The starting design is a 94-residue minibinder that lays its second and third helices against an acyl carrier protein from Streptomyces.

Target: MSSSSAQVSALLVNRFGVEADEIQAGTRMSDLDLDSLALVEFTLVAEQEFGVKLSDEEVSPENTVEEIAGLIDAKIAGDKALR

Starting design: SIRAVIDAAKRLVDVLARFPEYPKVRRARRTLLRIIEQLQQYPPDATSEDVRQLYRKAARVADLLQEELGRKIKDEDFRRSRRALRDAAVAALN

The two are predicted to dock like this:
Amino acid sequence: MSSSSAQVSALLVNRFGVEADEIQAGTRMSDLDLDSLALVEFTLVAEQEFGVKLSDEEVSPENTVEEIAGLIDAKIAGDKALR
Amino acid sequence: SIRAVIDAAKRLVDVLARFPEYPKVRRARRTLLRIIEQLQQYPPDATSEDVRQLYRKAARVADLLQEELGRKIKDEDFRRSRRALRDAAVAALN
């Protein structure tokens, strides 16, 4: 389980009109009716919330919520690894 | 420049307000407002990677609007303002 998973889920519920019970293991962003345009908005919000950089090429509608949370965790950990 | 991208994005935001029946227009308008707000927090001569990413996201919104709505919205102001934002963002990246 990603340490950012709960925070990503909360973001989707609070800012993107997603119902909490729609988010399950393996839920894709497209399953939540989040297309490429919605994902541009998501990256802006998530970058602010998590302090990471998310390019449009790293996030797609086929990604699961868990995969996106894992990507965010990897970017946070990558900052530490660059030391 | 940041000013050019902000101005072009604001014009597109104003034009998009005339097409609220399209959910993708409403989302694009909200997204552009977020980009404008974030760009406004930088000094006008900022060239950081954060600013460059905002330019890339603005260009991406312009491209997606063309892909999704270019056949549905035939308004000349939509066509011109969308293109102006894309051009301003690309110029700022170069």

The binder covers a hydrophobic strip formed by target L37, V40 and L44, and sets basic side chains against the surrounding acids, D35, E41, E47 and D56. All structures and binding effects here are model predictions, and experiments might show otherwise. Each variant is compared with the parent, the best design up to that point.

## V61→L

Binder V61, on helix 3, rests against target L37. Lengthening it to leucine is predicted to be harmless. Leucine meets the same residue and finds no new partner, so the extra carbon seems to fit without adding anything. The parent keeps valine.

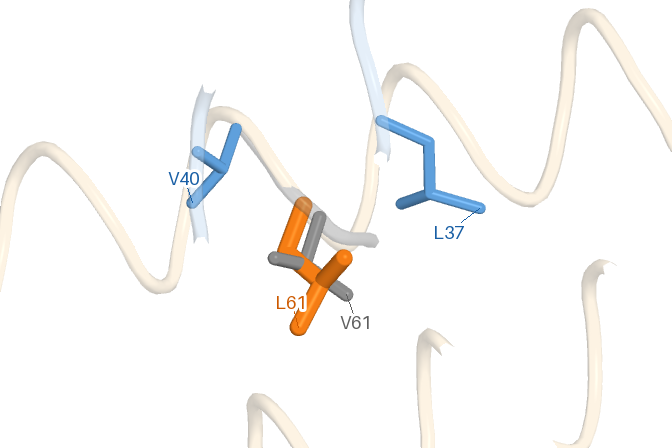
V61→L near target L37 and V40, with the old side chain gray, the new one orange and the target's residues blue. Each close-up shows one of several predicted models, with close polar atoms joined by dashes; the text goes by what most predictions agree on, which may be fewer bonds.

## K57→R

Binder K57, on helix 3, lies across target V40 and L44, hydrogen-bonds to T43 and the backbone of L54, and forms a salt bridge with E47. Arginine here is predicted to be harmless. It gives up T43, keeps the other contacts and adds a salt bridge with D56. Elsewhere, binder R34 gains a hydrogen bond to target Q48, while binder R60 leaves D56. Either long, positive side chain apparently serves, and lysine stays.

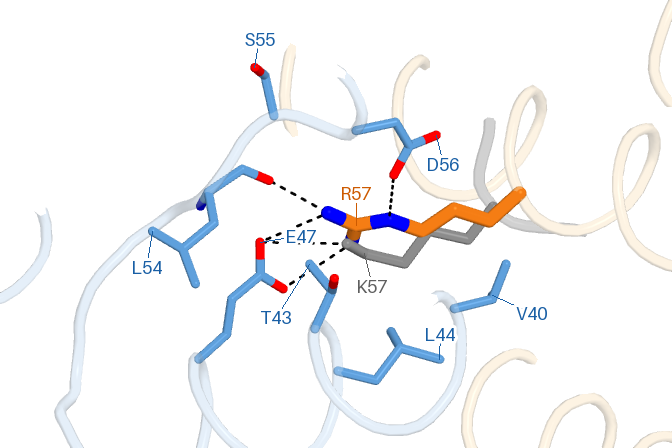
K57→R among target V40, T43, L44, E47, L54 and D56.

## T31→L/L54→E

Binder T31, on helix 2, sits against target V40 and E41, while the binder's own L54, on helix 3, only grazes target L44. Together the substitutions are predicted to be very harmful, and the complex has no reliable pose. Leucine may crowd position 31, or glutamate may bring an unwelcome charge near the hydrophobic strip. The variant cannot separate these effects, and both substitutions are dropped.

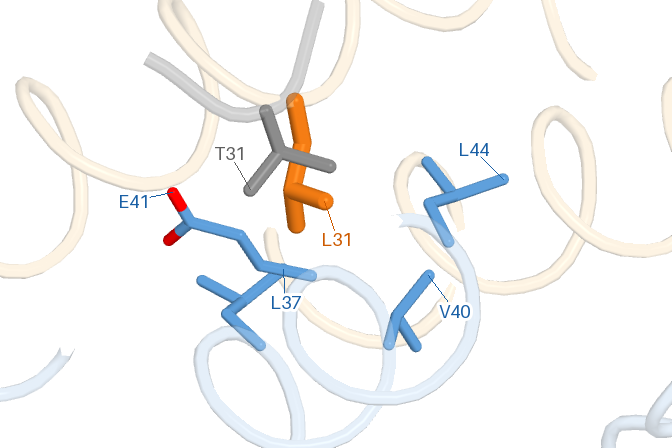
T31→L beside target L37, V40, E41 and L44.

## R60→E

On helix 3, binder R60 leans against target V40 and D56. Reversing its charge is predicted to be harmful. Glutamate still reaches V40, but puts a negative charge close to D56, and repulsion between the acids is the likely cost. Arginine remains.

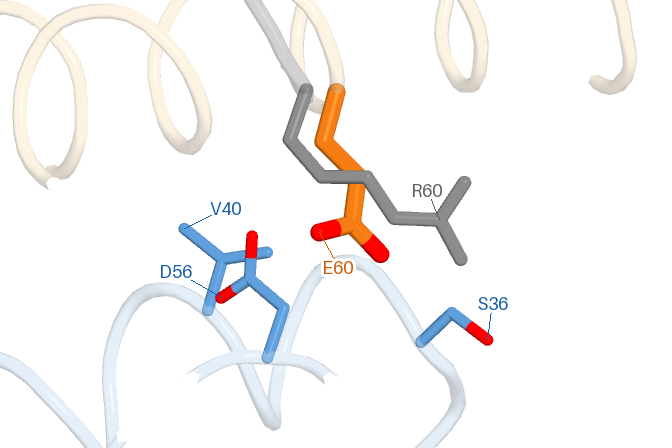
R60→E beside target V40 and D56.

## Q38→R

Binder Q38, on helix 2, makes only glancing contact with target L44. The change to arginine is predicted to be helpful. R38 hydrogen-bonds to the L44 backbone and forms a salt bridge with E47, while binder K57 picks up target D56 as binder R60 loses it. Greater reach and a positive charge probably let this position make use of the acidic rim. This variant becomes the parent.

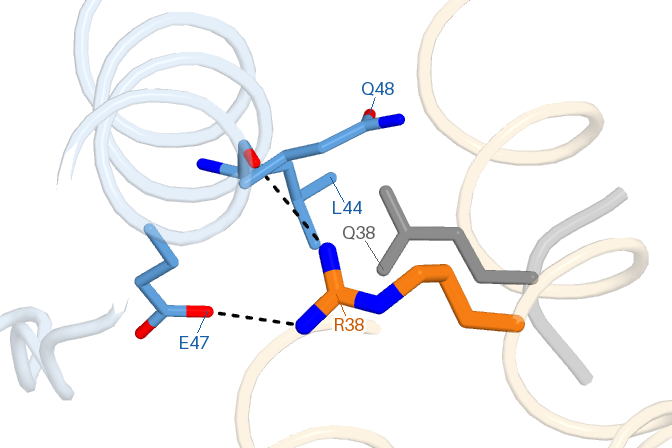
Q38→R near target L44, E47 and Q48.

## K57→M

Binder K57 now pairs with both target E47 and D56, alongside its hydrogen bonds and its contact with V40 and L44. Methionine is predicted to be very harmful. It preserves the hydrophobic contacts but none of the polar ones, and a new salt bridge from binder R60 to D56 does not compensate. Since arginine is tolerated, the charged, hydrogen-bonding tip seems to be what matters. The parent retains K57.

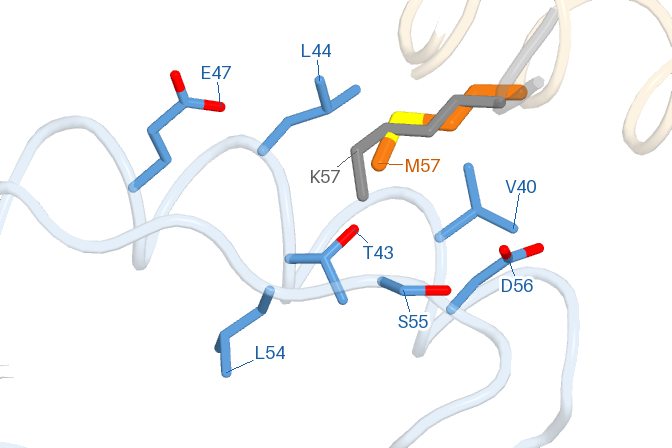
K57→M among target V40, T43, L44, E47, L54 and D56.

## R27→K/K57→Q

Binder R27, on helix 2, covers target L37 and A38 and pairs with E41, while K57 holds its polar network around T43, E47 and D56. This combination is predicted to be very harmful, leaving no dependable model of the complex. Given the methionine result, the lost charge at 57 is the natural suspect, though R27→K is not tested alone. Neither is kept.

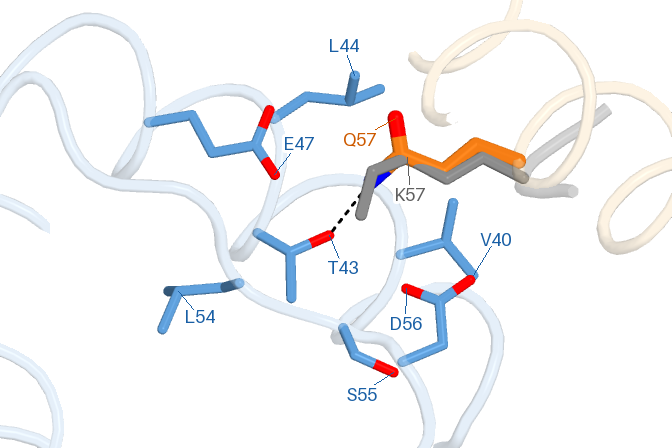
K57→Q with target T43, E47, L54 and D56 nearby.

## K24→L/R60→L

Binder K24, on helix 2, forms a salt bridge with target D35, and binder R60 touches V40. Placing leucine at both is predicted to be harmful. L24 trades D35 for contact with target L37, and L60 touches V40 and D56. Binder R27 takes up D35, and binder A28 loses L37. Removing positive charge opposite an acidic surface may be the problem, but neither position can be singled out. The parent is unchanged.

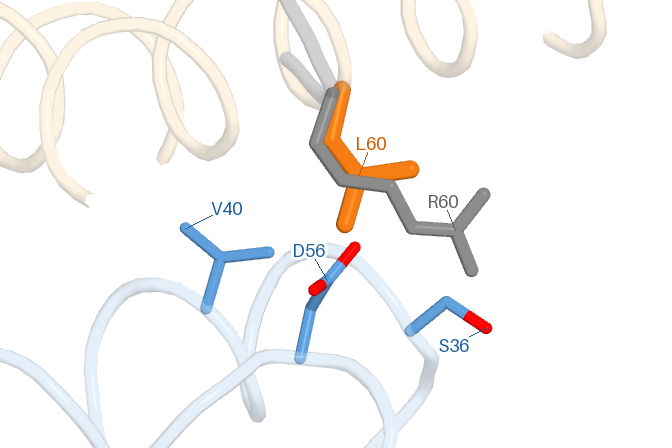
R60→L near target S36, V40 and D56.

## R34→L/E68→K

Binder R34, on helix 2, pairs with target E41 and contacts L44 and V45, but lies close to the target's R15. Binder E68, on helix 3, sits near another like charge, target D35. The double substitution is predicted to be helpful. L34 keeps only the L44 contact, and K68 forms a salt bridge with D35. Each removes a likely repulsion, so the gain could come from either or both. Both pass into the new parent.

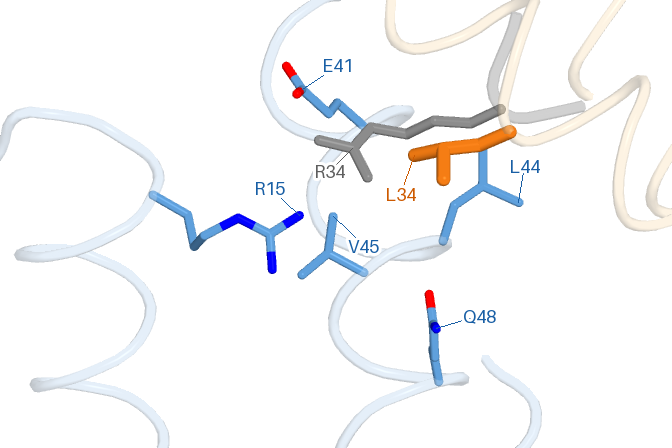
R34→L amid target R15, E41, L44 and V45.

## Y42→L

Binder Y42 lies in a loop and just brushes target K53. Leucine in its place is predicted to be helpful. It makes no consistent contact with the target, and binder D50 loses its close packing against K53 while keeping the salt bridge. The contacts do not explain the gain. L42 is carried forward in the new parent.

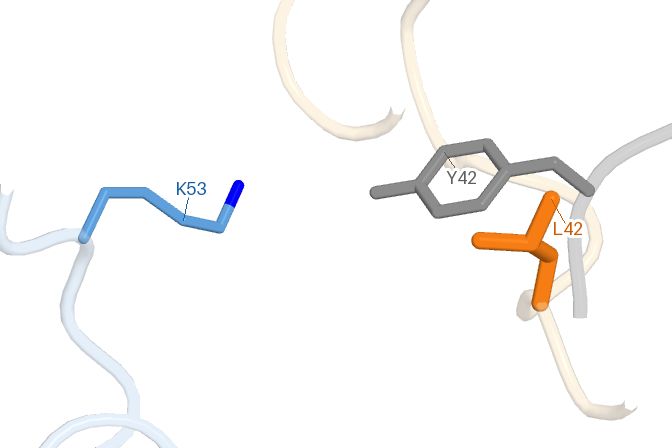
Y42→L near target K53.

## A28→K

Binder A28, on helix 2, tucks its methyl group against target L37. Lysine is predicted to be very harmful, and no trustworthy pose emerges. A long, charged side chain probably cannot fit where the helix comes so close to a hydrophobic residue, even on an acidic target. Alanine stays.

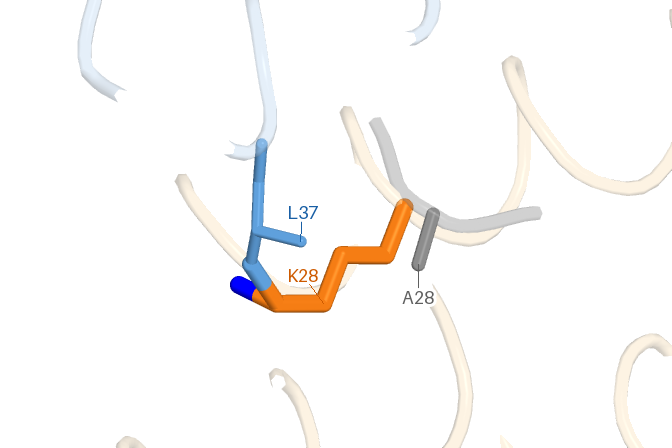
A28→K beside target L37.

## A28→P

The same alanine, facing target L37, is now replaced by proline. This substitution is predicted to be harmful, though less severely than lysine. Proline still touches L37, but binder K24 loses its salt bridge with target D35. Proline cannot donate the helical backbone hydrogen bond to residue 24, so a local distortion is plausible. The parent again keeps A28.

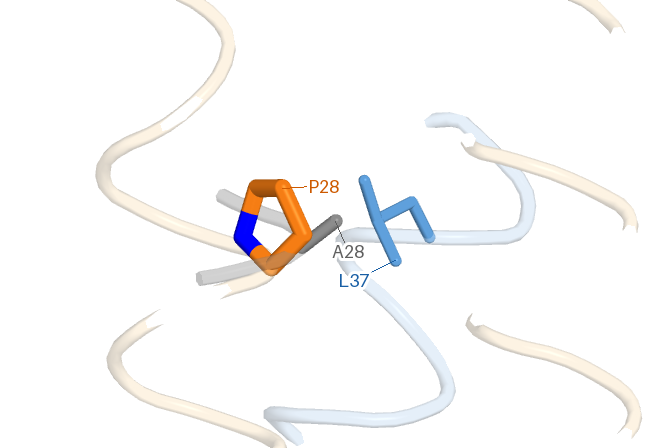
A28→P beside target L37.

## R27→I

Binder R27 spans target L37 and A38 and forms a salt bridge with E41. Isoleucine is predicted to be harmless, although it keeps only the L37 contact. Binder K68 also settles against target D35. The lost salt bridge appears dispensable, perhaps because binder R30 pairs with E41 too. With nothing gained overall, R27 remains.

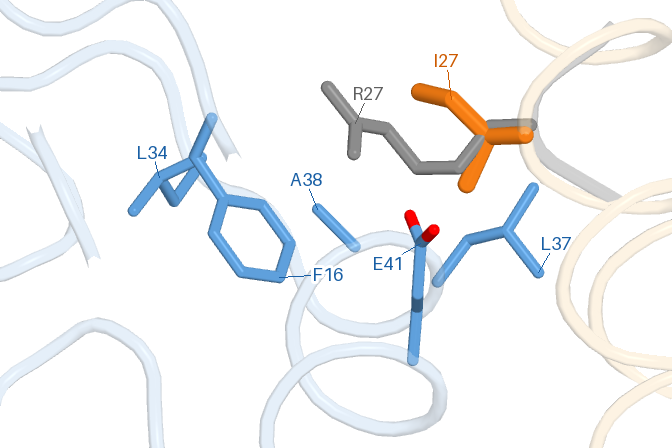
R27→I near target L37, A38 and E41.

## K57→F

In the current parent, binder K57 crosses target V40 and L44, hydrogen-bonds to T43 and the L54 backbone, and pairs with D56. Phenylalanine is predicted to be harmful. The ring touches V40, T43, L44 and D56 but makes none of lysine's polar bonds. Binder Q53 takes over the hydrogen bond to the L54 backbone, while binder R30 and T31 loosen against target E41 and binder K68 loses D35. The broader packing and substitute bond may explain why the penalty is milder than methionine's, though the parents differ. Lysine is retained.

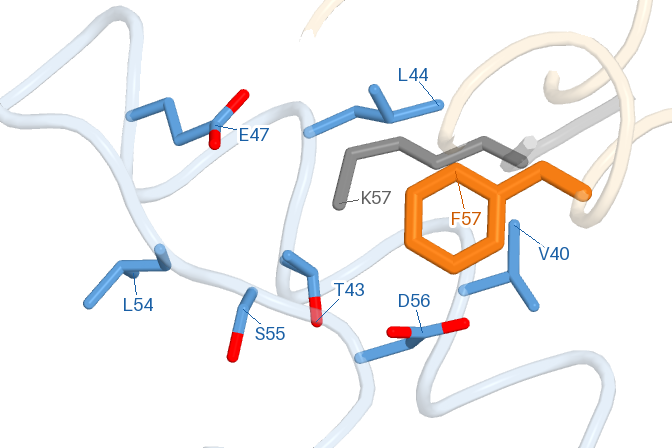
K57→F among target V40, T43, L44, L54 and D56.

## L34→M

Binder L34 rests on target L44. Swapping it for methionine is predicted to be harmless. The longer chain also reaches E41 and V45, while binder R30 packs less closely against E41. Either hydrophobic residue seems adequate here, and the wider contact brings no net advantage, so leucine stays.

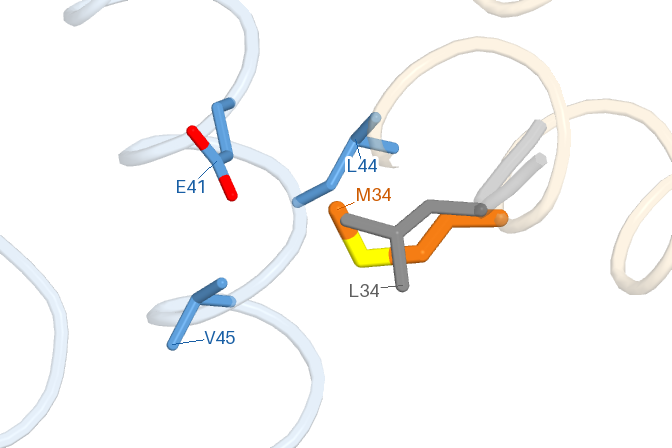
L34→M beside target E41, L44 and V45.

## T31→R

Binder T31 nestles against target V40 and E41. Arginine is predicted to be very harmful, with no convincing placement of the binder. Although E41 might seem a ready partner, there is probably too little room for so large a side chain. That would also fit the earlier variant containing T31→L. Threonine is kept.

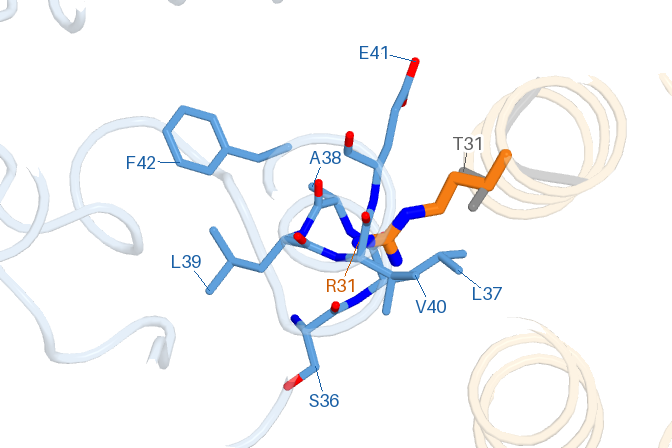
T31→R, with the variant laid onto the parent's pose, near target L37, V40 and E41.

## K24→R

Binder K24 pairs with target D35 and, in this parent, also touches L37. The exchange for arginine is predicted to be harmless. R24 makes the same contacts, although binder K68 loses its salt bridge with D35. Either basic residue seems to suit this spot, and the parent stands.

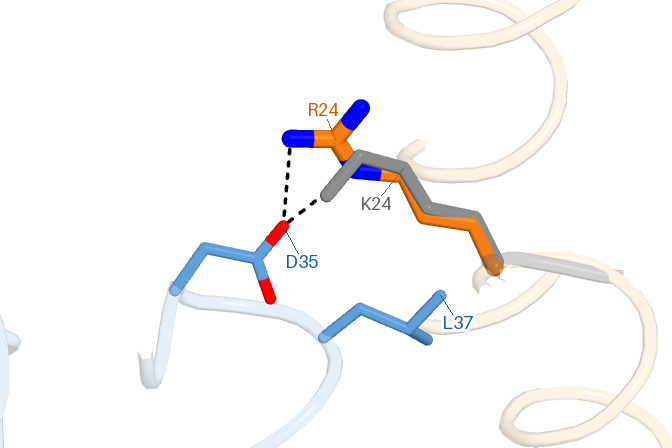
K24→R beside target D35 and L37.

## What the target favors

The best design carries R34→L/Q38→R/Y42→L/E68→K. It is predicted to bind much better than the starting design, and its interface is modelled with confidence.

Final design: SIRAVIDAAKRLVDVLARFPEYPKVRRARRTLLLIIERLQQLPPDATSEDVRQLYRKAARVADLLQEKLGRKIKDEDFRRSRRALRDAAVAALN

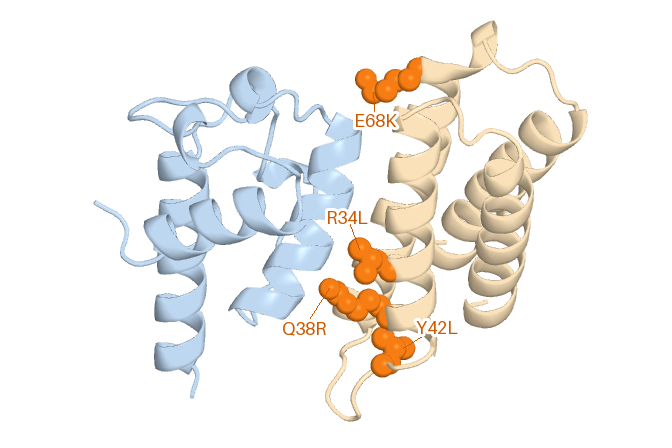
The whole final complex, with the target pale blue, the binder pale orange and the side chains that differ from the start as orange spheres.

The predictions favor a close, largely hydrophobic fit over the target's central strip. Binder A28, V61 and L64 cover target L37, T31 meets V40, and L34 and I35 meet L44. Positions 28 and 31 appear to need small side chains, whereas 34 accepts leucine or methionine and 61 accepts valine or leucine.

Around that strip, the predictions favor positive charge facing the target's acids. Binder position 57 does best with lysine or arginine, which can lie across target V40 and L44 while bonding to the L54 backbone and nearby carboxylates. Arginine at 38 reaches target E47, and basic residues at 24 and 68 face D35, though the benefit of K68 is not separated from that of L34. Binder R30 pairs with target E41, where R27 proves replaceable, and binder D50 pairs with target K53. Leucine is preferred to tyrosine at binder loop position 42, for reasons the contacts leave open.

The changes to avoid, on these predictions, are long, charged side chains at 28 or 31, proline at 28, an uncharged residue at 57, and like charges brought together, most clearly an acid at 60 beside target D56.